Interviewer: The target is a bacterial DUF4358 domain-containing protein, possibly just one domain of it.

Its sequence is: MRSKLRLLAAALCCVTILTACQGKNDQSPFSKDLVQKLADGSVFSEELEELPADTAFALYRLSDYGLSQDALTDCALLRSSGATCEEAAVLILDSSQSAEKAEQALTDYLENQISSNQDYRPTEIPKLENAILERRSDTVLLVVANDREAADSIISG

The starting minibinder, 74 residues long, is: NEKEEELEELEKQYKEKAKQARQIIILIKAKMHELKKNPNEETKEEIKKLLEELGELMEQLKEILIKIIKVIAQ

Co-folded model of the target and the binder:
């Protein structure tokens, strides 16, 4: 394997480790309340719109990852109506295995967002590249923030 | 004032319908993705129904915008 590939893998591991170390000292599941707390902070550059759970399931293509609608037991999603790529979501799954699959789906979703917007909205790419994506127990958090530090502060507080 | 209150109500109606339209577009995209993976008549019919709903919402949005223009032009 080429040394560039090993460096990329190490960099991804380092970013993951740093995010985990700096994000939280607790391991409790994410609460849906966190989405509104983020919206009430100075995290986003615009007002986000609420989307229902069935729309979130479709948006994130969770069925591609072997999840049924019933596996998504609860959800909160606030998302830009189109001006930015900003959003905040907490997905609550029926098991940790389902949460792992949802995390994979959101990883691919972020890659698709970057690919779709890099020529169209290049100012949004850093937000997507610095997105918060974290799984705790049966829950997954996604935040595409305008102010990443503000988001980190609210998540850790 | 009465004019600003009327515009506020029309903007609220517009935002609600526009949100519904955006949700339908997400569902259509998801169904089109499923159709590419597994061509079938049930998914095609679901997409057709969603497109009809989207068309109705777009007409409603147009009507709301016309009302807003009339209020502003007073």
């Amino acid at each position: 394997m080429r040394s560039k590939l090993r460096l990329l893998a190490a960099a991804l591991c380092c970013v993951t480790i740093l995010t985990a170390c700096q994000g939280k000292n607790d391991q409790s599941p994410f609460s849906k309340d966190l989405v509104q707390k983020l919206a009430d902070g100075s995290v986003f550059s615009e007002e986000l719109e609420e989307l229902p759970a069935d729309t979130a399931f479709a948006l994130y293509r969770l069925s591609d990852y072997g999840l049924s609608q019933d596996a998504l037991t609860d959800c909160a999603l606030l998302r830009s109506s189109g001006a930015t790529c900003e959003e905040a979501a907490v997905l609550i799954l029926d098991s940790s295995q389902s949460a792992e699959k949802a995390e994979q789906a959101l990883t691919d979703y972020l890659e698709n967002q970057i690919s779709s917007n890099q020529d169209y909205r290049p100012t949004e790419i850093p937000k997507l590249e610095n997105a918060i994506l974290e799984r705790r127990s049966d829950t997954v958090l996604l935040v595409v923030a305008n102010d990443r530090e503000a988001a980190d502060s609210i998540i850790s507080g | 004032n009465e004019k600003e209150e009327e515009l506020e109500e029309l903007e609220k109606q517009y935002k609600e319908k526009a949100k519904q339209a955006r949700q339908i577009i997400i569902l259509i995209k998801a169904k089109m993705h499923e159709l590419k993976k597994n061509p079938n008549e049930e998914t095609k019919e679901e997409i057709k129904k969603l497109l009809e709903e989207l068309g109705e919402l777009m007409e409603q949005l147009k009507e709301i915008l016309i009302k807003i223009i009339k209020v502003i032009a007073q």

Where do they meet?

Designer: The site spans target loop residues E49, E50, L51, P52, R61 and S81, and helical residues D54, T55, A58, L59, S63 and D64, mixing acidic groups with nonpolar surface. The binder presents its first helix. Binder R22 and K37 form salt bridges at either end of the site, while Q23, I26, A30 and H33 rest against the target between them. The structures are predictions, and every verdict on binding is computed from their interfaces rather than measured.

Interviewer: With the starting design as the baseline, what does the binder replacement I26L do?

Designer: Predicted binding is sharply reduced. Binder I26 sits in the middle of the contact face, against target T55 and L59, and with leucine there the binder can no longer be placed reliably. The two side chains are equal in size and similarly nonpolar, but isoleucine branches closer to the backbone. That suggests this spot selects for shape.

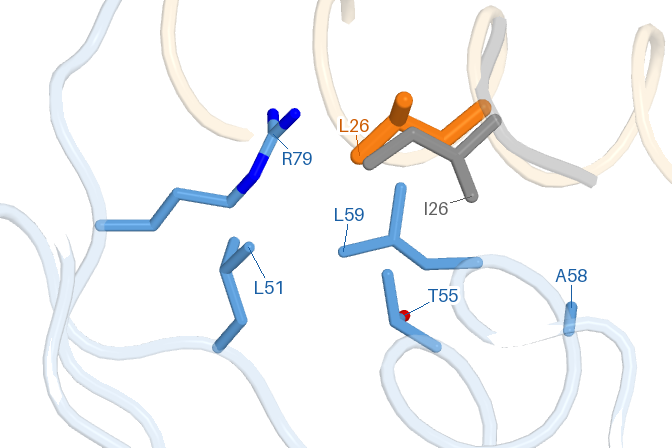
Binder I26L with target L51, T55, A58, L59 and R79; close-ups show the old side chain in gray, the new one in orange and target residues in blue. Here and below, any dashes link polar atoms that lie close in one sampled model; a bond that most other predictions lack is treated as absent in the text.

Interviewer: What about L61V, in the binder's second helix?

Designer: It is predicted to be neutral. Neither leucine nor the smaller valine keeps in contact with the target, so there is probably little at stake for the interface. The baseline keeps leucine.

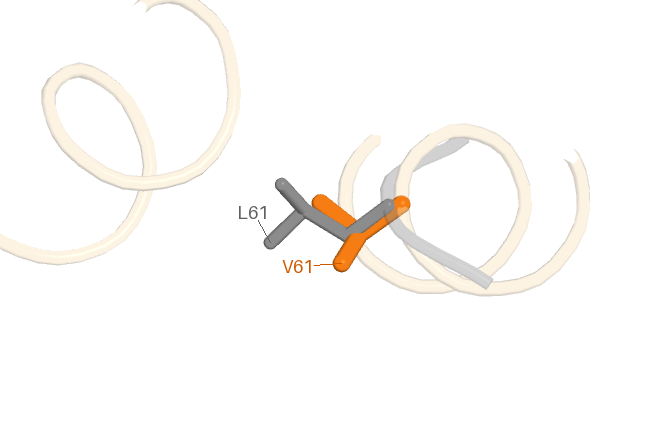
Binder L61V, with no target residue near enough to draw.

Interviewer: How does I26N fare?

Designer: This variant is expected to be a much weaker binder. The isoleucine's packing on target T55 and L59 gives way to an uncertain binding arrangement. Burying asparagine's polar amide is costly without hydrogen-bond partners, which may add to the shape mismatch that leucine suggests.

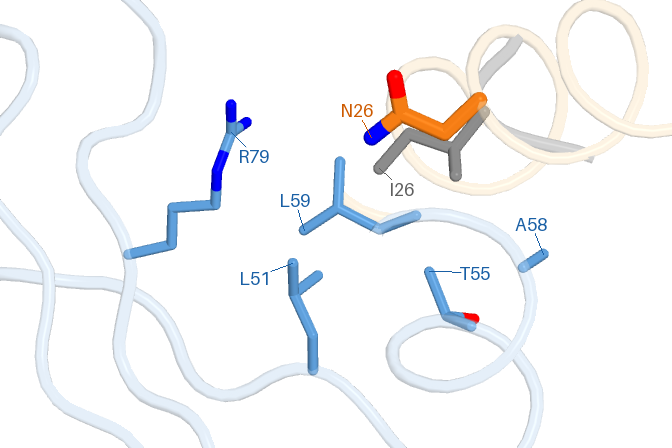
Binder I26N, overlaid on the baseline pose, with target L51, T55, A58, L59 and R79.

Interviewer: And R22K, on the first helix?

Designer: That is computed to be strongly unfavorable. Binder R22 forms a salt bridge with target E49 and leans on target S81, whereas the lysine variant has no dependable placement. Lysine keeps the positive charge, so charge alone seems insufficient. Arginine's longer reach and flat guanidinium group may be what suits these loop residues.

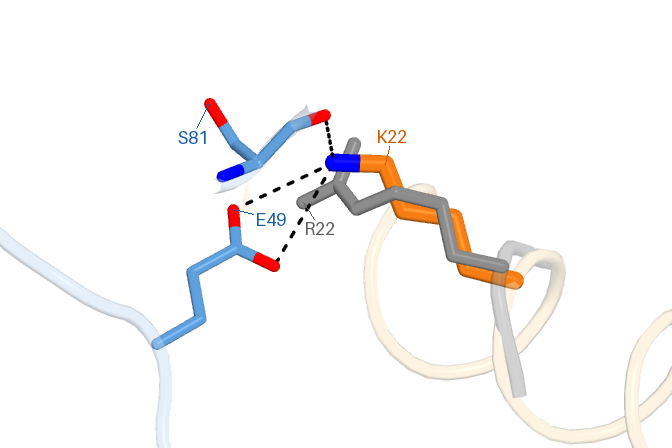
Binder R22K beside target E49 and S81.

Interviewer: What happens with K19H, a helical turn earlier?

Designer: Predicted binding is essentially unchanged. The lysine only grazes target E49 and E50. Histidine lies against E49 and hydrogen-bonds both to it and to the backbone of E50. Those added contacts bring no clear gain, for reasons they don't reveal, and the baseline retains lysine.

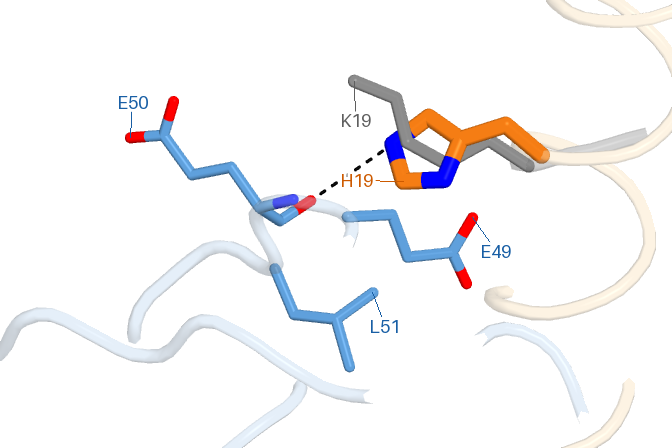
Binder K19H near target E49, E50 and L51.

Interviewer: And K19Y at the same position?

Designer: It is predicted to be highly deleterious. Where lysine brushes target E49 and E50, tyrosine leaves the whole complex poorly defined. Since histidine is tolerated, a ring as such is unlikely to be the trouble. The larger tyrosine may not fit beside this loop.

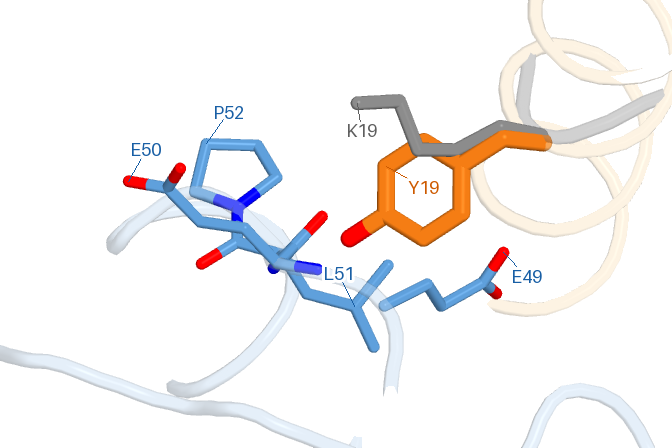
Binder K19Y, superimposed on the baseline pose, with target E49, E50, L51 and P52.

Interviewer: What does R22D do?

Designer: Predicted binding is reduced. The salt bridge to target E49 and the contact with target S81 disappear, and aspartate puts a negative charge near E49, where repulsion is likely. Yet the loss is smaller than with lysine. The contacts don't explain that order, so charge cannot be the whole account.

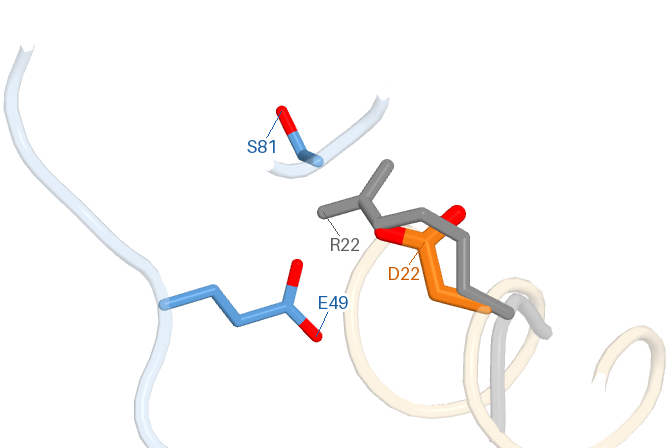
Binder R22D with target E49 and S81.

Interviewer: How about the neighboring replacement Q23S?

Designer: It is computed to be unfavorable. Binder Q23 lies across target L51, P52 and T55. The shorter serine makes a hydrogen bond to T55 but gives up that packing. I infer that covering this largely nonpolar patch is worth more than the new bond.

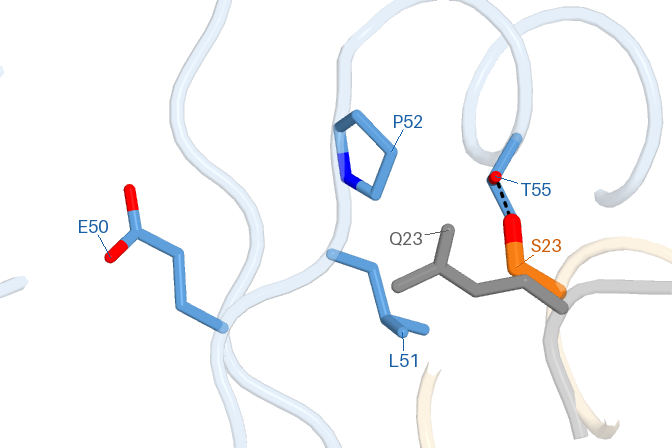
Binder Q23S alongside target E50, L51, P52 and T55.

Interviewer: What is the result for E34H, toward the end of the first helix?

Designer: The variant is expected to be a weaker binder. Glutamate has only a glancing contact with target S63, and histidine an equally faint one with target D64. Such marginal contacts don't account for the loss.

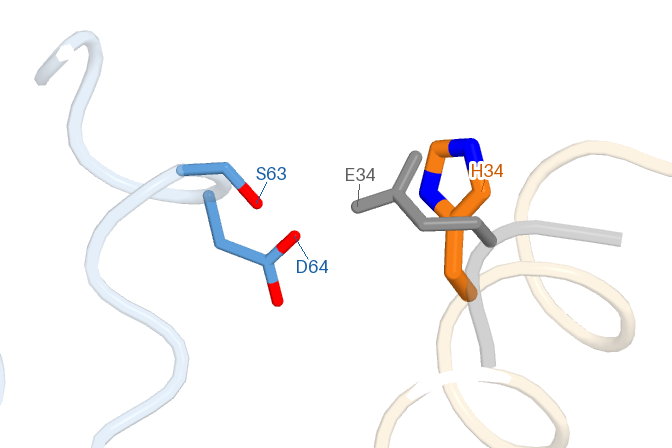
Binder E34H near target S63 and D64.

Interviewer: What comes of L27N, on the same helix?

Designer: Predicted binding is greatly reduced. Binder L27 just skims target D54 and A58, yet with asparagine no trustworthy pose emerges. Asparagine is polar and a poor helix former, and either property might matter here, though those light contacts cannot settle the cause.

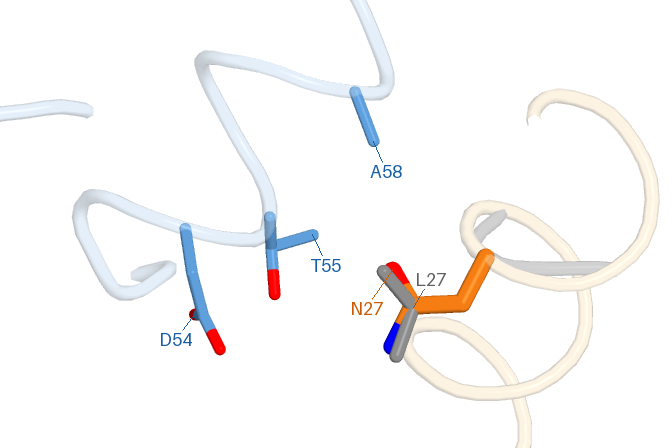
Binder L27N, laid over the baseline pose, with target D54, T55 and A58.

Interviewer: And L27H?

Designer: Predicted binding is improved, and this variant becomes the baseline. Histidine settles against target D54 and A58, which leucine hardly reaches, and adds a hydrogen bond to target T55. Its ring offers a flat packing surface together with polar nitrogens. That combination may suit this partly polar stretch of helix better than either leucine's hydrocarbon or asparagine's small amide.

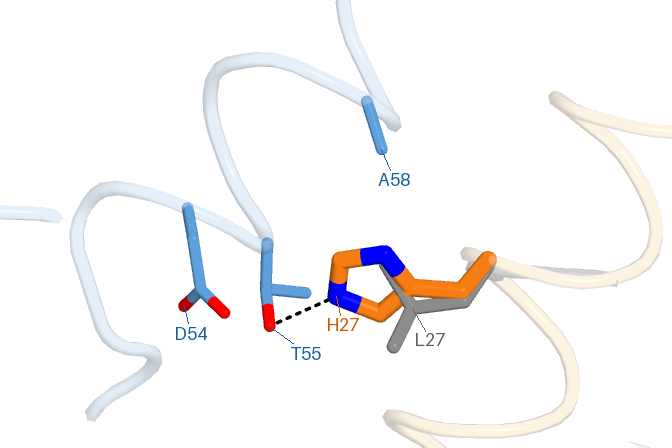
Binder L27H beside target D54, T55 and A58.

Interviewer: With binder H27 carried forward, what does L35Y do?

Designer: It is predicted to be neutral. Although this position is on the binding helix, neither leucine nor tyrosine engages the target consistently, which probably explains why the extra bulk is tolerated. The replacement is not kept.

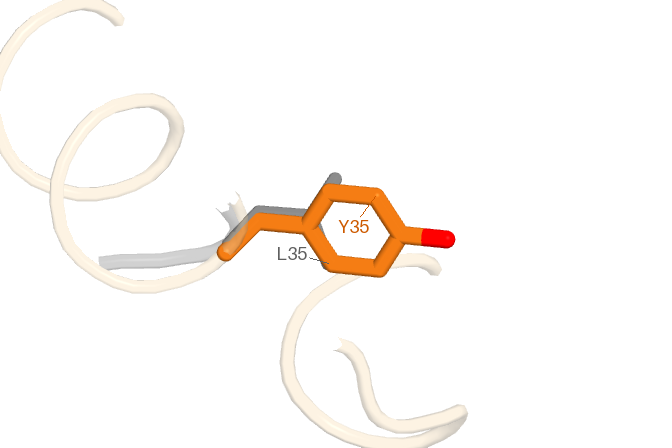
Binder L35Y, with no target residue within drawing distance.

Interviewer: What about L61I, back in the second helix?

Designer: Predicted binding is about unchanged, as with valine. Isoleucine, like the leucine it replaces, has no lasting contact with the target. The position seems to accept several aliphatic shapes, and leucine stays.

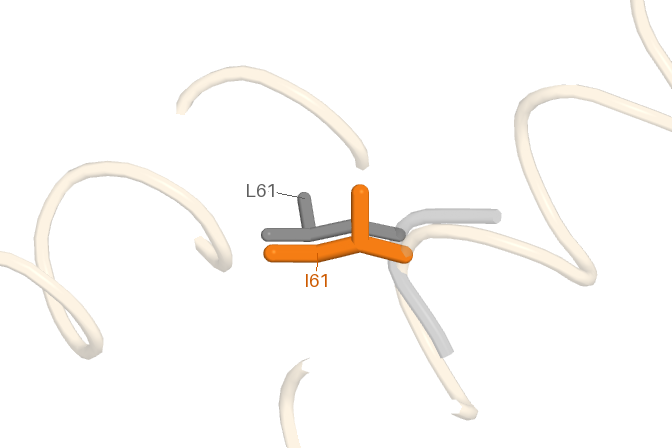
Binder L61I, without any target residue close enough to show.

Interviewer: How does R22Y turn out?

Designer: A much weaker binder is expected. Arginine's pairing with target E49 and its packing on target S81 are replaced by no well-defined complex. Tyrosine is flat but uncharged, lysine is charged but not flat, and aspartate is short and acidic. The position plausibly needs arginine's shape and charge together.

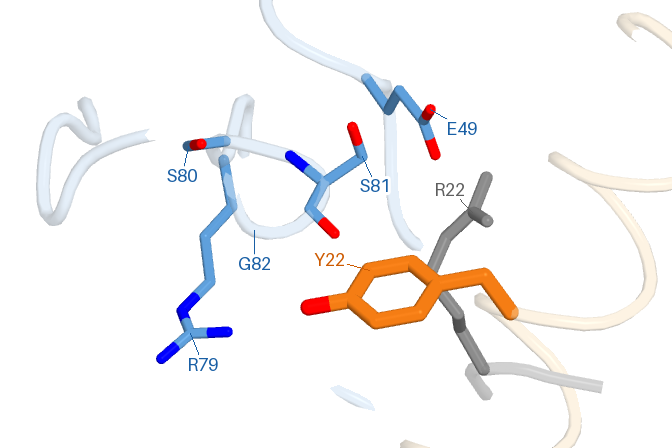
Binder R22Y with target E49, R79, S80, S81 and G82.

Interviewer: And I26R?

Designer: That replacement is predicted to be severely deleterious. In this baseline, binder I26 nestles against target T55, A58 and L59, while the arginine variant finds no convincing position on the target. A long, charged side chain is presumably a poor match for a mostly nonpolar spot where even leucine is disfavored.

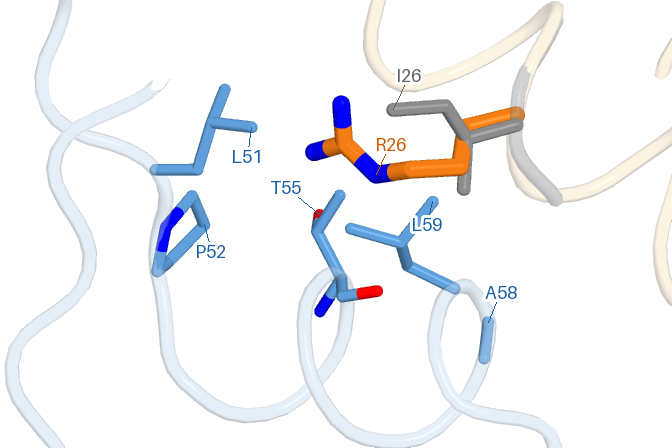
Binder I26R, overlaid on the baseline pose, with target L51, P52, T55, A58 and L59.

Interviewer: What does K37Y do at the far end of the first helix?

Designer: It is computed to be unfavorable. Binder K37 forms a salt bridge with target D64, and tyrosine makes no persistent contact in its place. The charge pair appears to contribute even at the edge of the site.

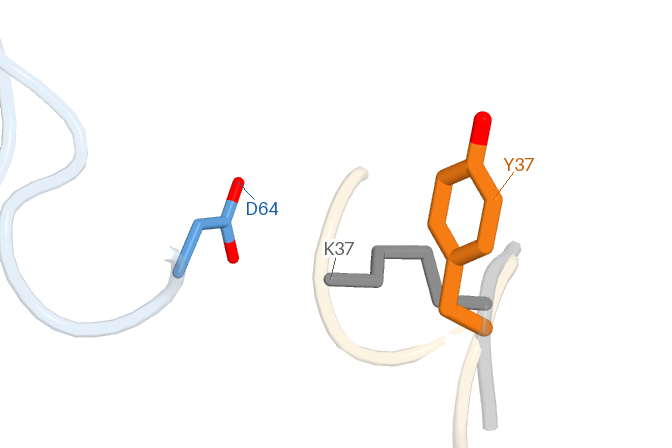
Binder K37Y near target D64.

Interviewer: How does Q23I fare?

Designer: It is predicted to be beneficial, and it joins L27H in the baseline. Isoleucine covers target L51, P52 and T55, just as glutamine does. The gain probably comes from putting hydrocarbon against leucine, proline and threonine's methyl group, which fits the loss seen with small, polar serine. It comes even though binder I26 and H27 both lose their packing against target A58.

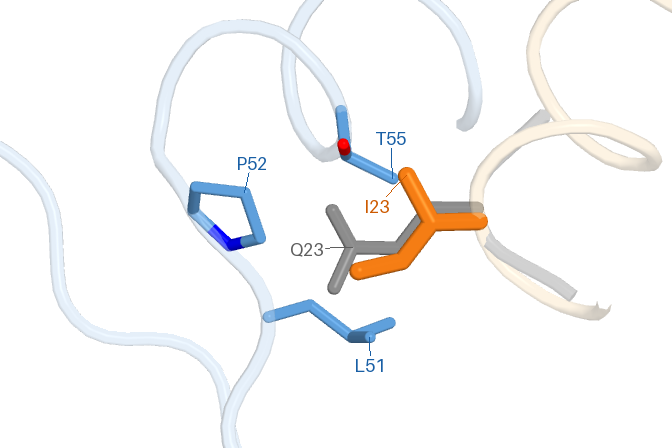
Binder Q23I alongside target L51, P52 and T55.

Interviewer: What about N1G, at the binder's amino terminus?

Designer: Predicted binding is effectively unchanged. This loop position has no stable contact with the target as asparagine or as glycine, so removing the side chain apparently costs the interface nothing. The baseline keeps asparagine.

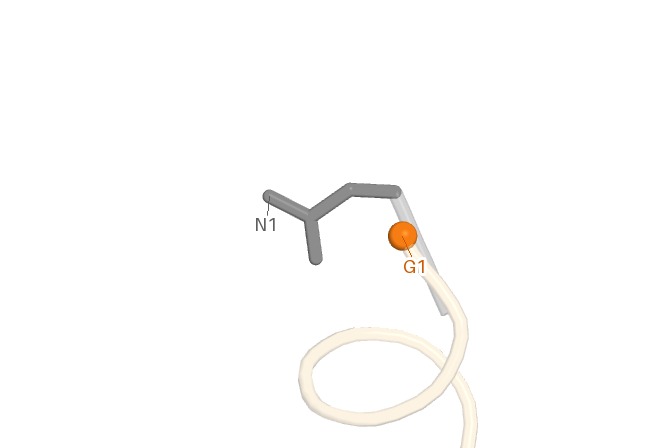
Binder N1G, with no target residue close enough to appear.

Interviewer: And E2P, where the first helix begins?

Designer: This is predicted to be neutral and is not carried forward. Neither glutamate nor proline holds any contact with the target. Proline disrupts the middle of a helix but is often accepted in its first turn, which may be why it is tolerated here.

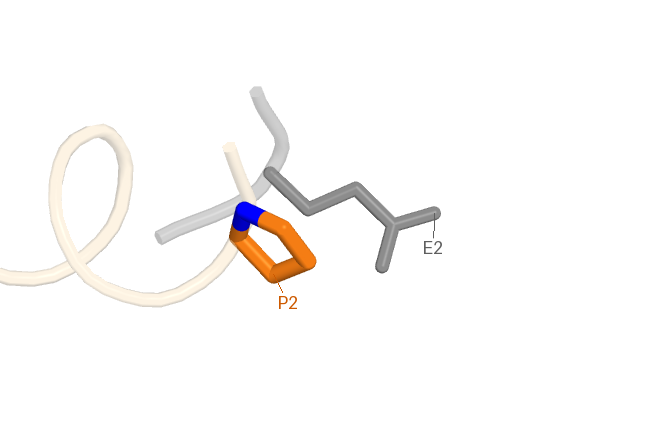
Binder E2P, with no target residue in drawing range.

Interviewer: Which design is best overall?

Designer: The one carrying Q23I and L27H. It is expected to be a much stronger binder than the starting design, and its interface is predicted with confidence.

Its sequence is: NEKEEELEELEKQYKEKAKQARIIIIHIKAKMHELKKNPNEETKEEIKKLLEELGELMEQLKEILIKIIKVIAQ

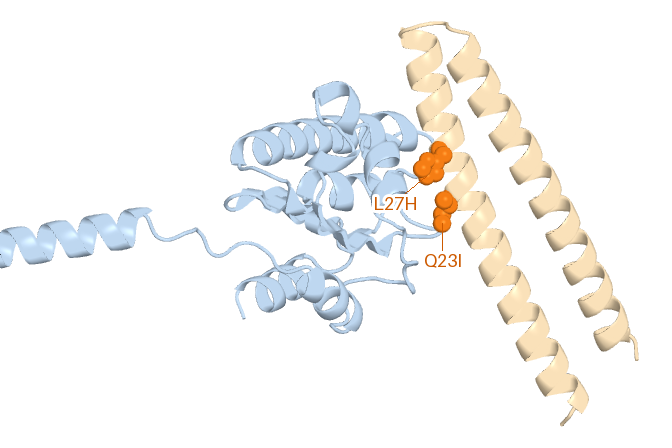
The whole final complex, with the target in pale blue, the binder in pale orange, and the Q23I and L27H side chains as orange spheres.

Interviewer: So what does this target want from a binder?

Designer: The predictions favor a helix with closely fitted nonpolar side chains in the middle of its contact face and positive charges at both ends. Binder I23 covers target L51, P52 and T55, and binder I26 fits against target T55 and L59. Next to them, binder H27 supplies a polar ring that rests on target D54 and T55 and hydrogen-bonds to T55. At the ends, binder R22 pairs with target E49, and binder K37 with target D64.

Binder K19 also hydrogen-bonds to the backbone of target E50 in the final model. Binder A30 meets target A58, and binder H33 contacts target R61 and D64, though no variant tests either position.

The predictions disfavor leucine, asparagine or arginine at binder position 26, and lysine, aspartate or tyrosine at 22, so even conservative replacements are risky at those two. They also argue against serine at 23, asparagine at 27, histidine at 34, and tyrosine at 19 or 37. Binder positions 1, 2, 35 and 61 tolerate the replacements tried but gain nothing. An extra hydrogen bond does not by itself improve predicted binding: the favored side chains appear to match both the shape and the chemistry of the surface they cover.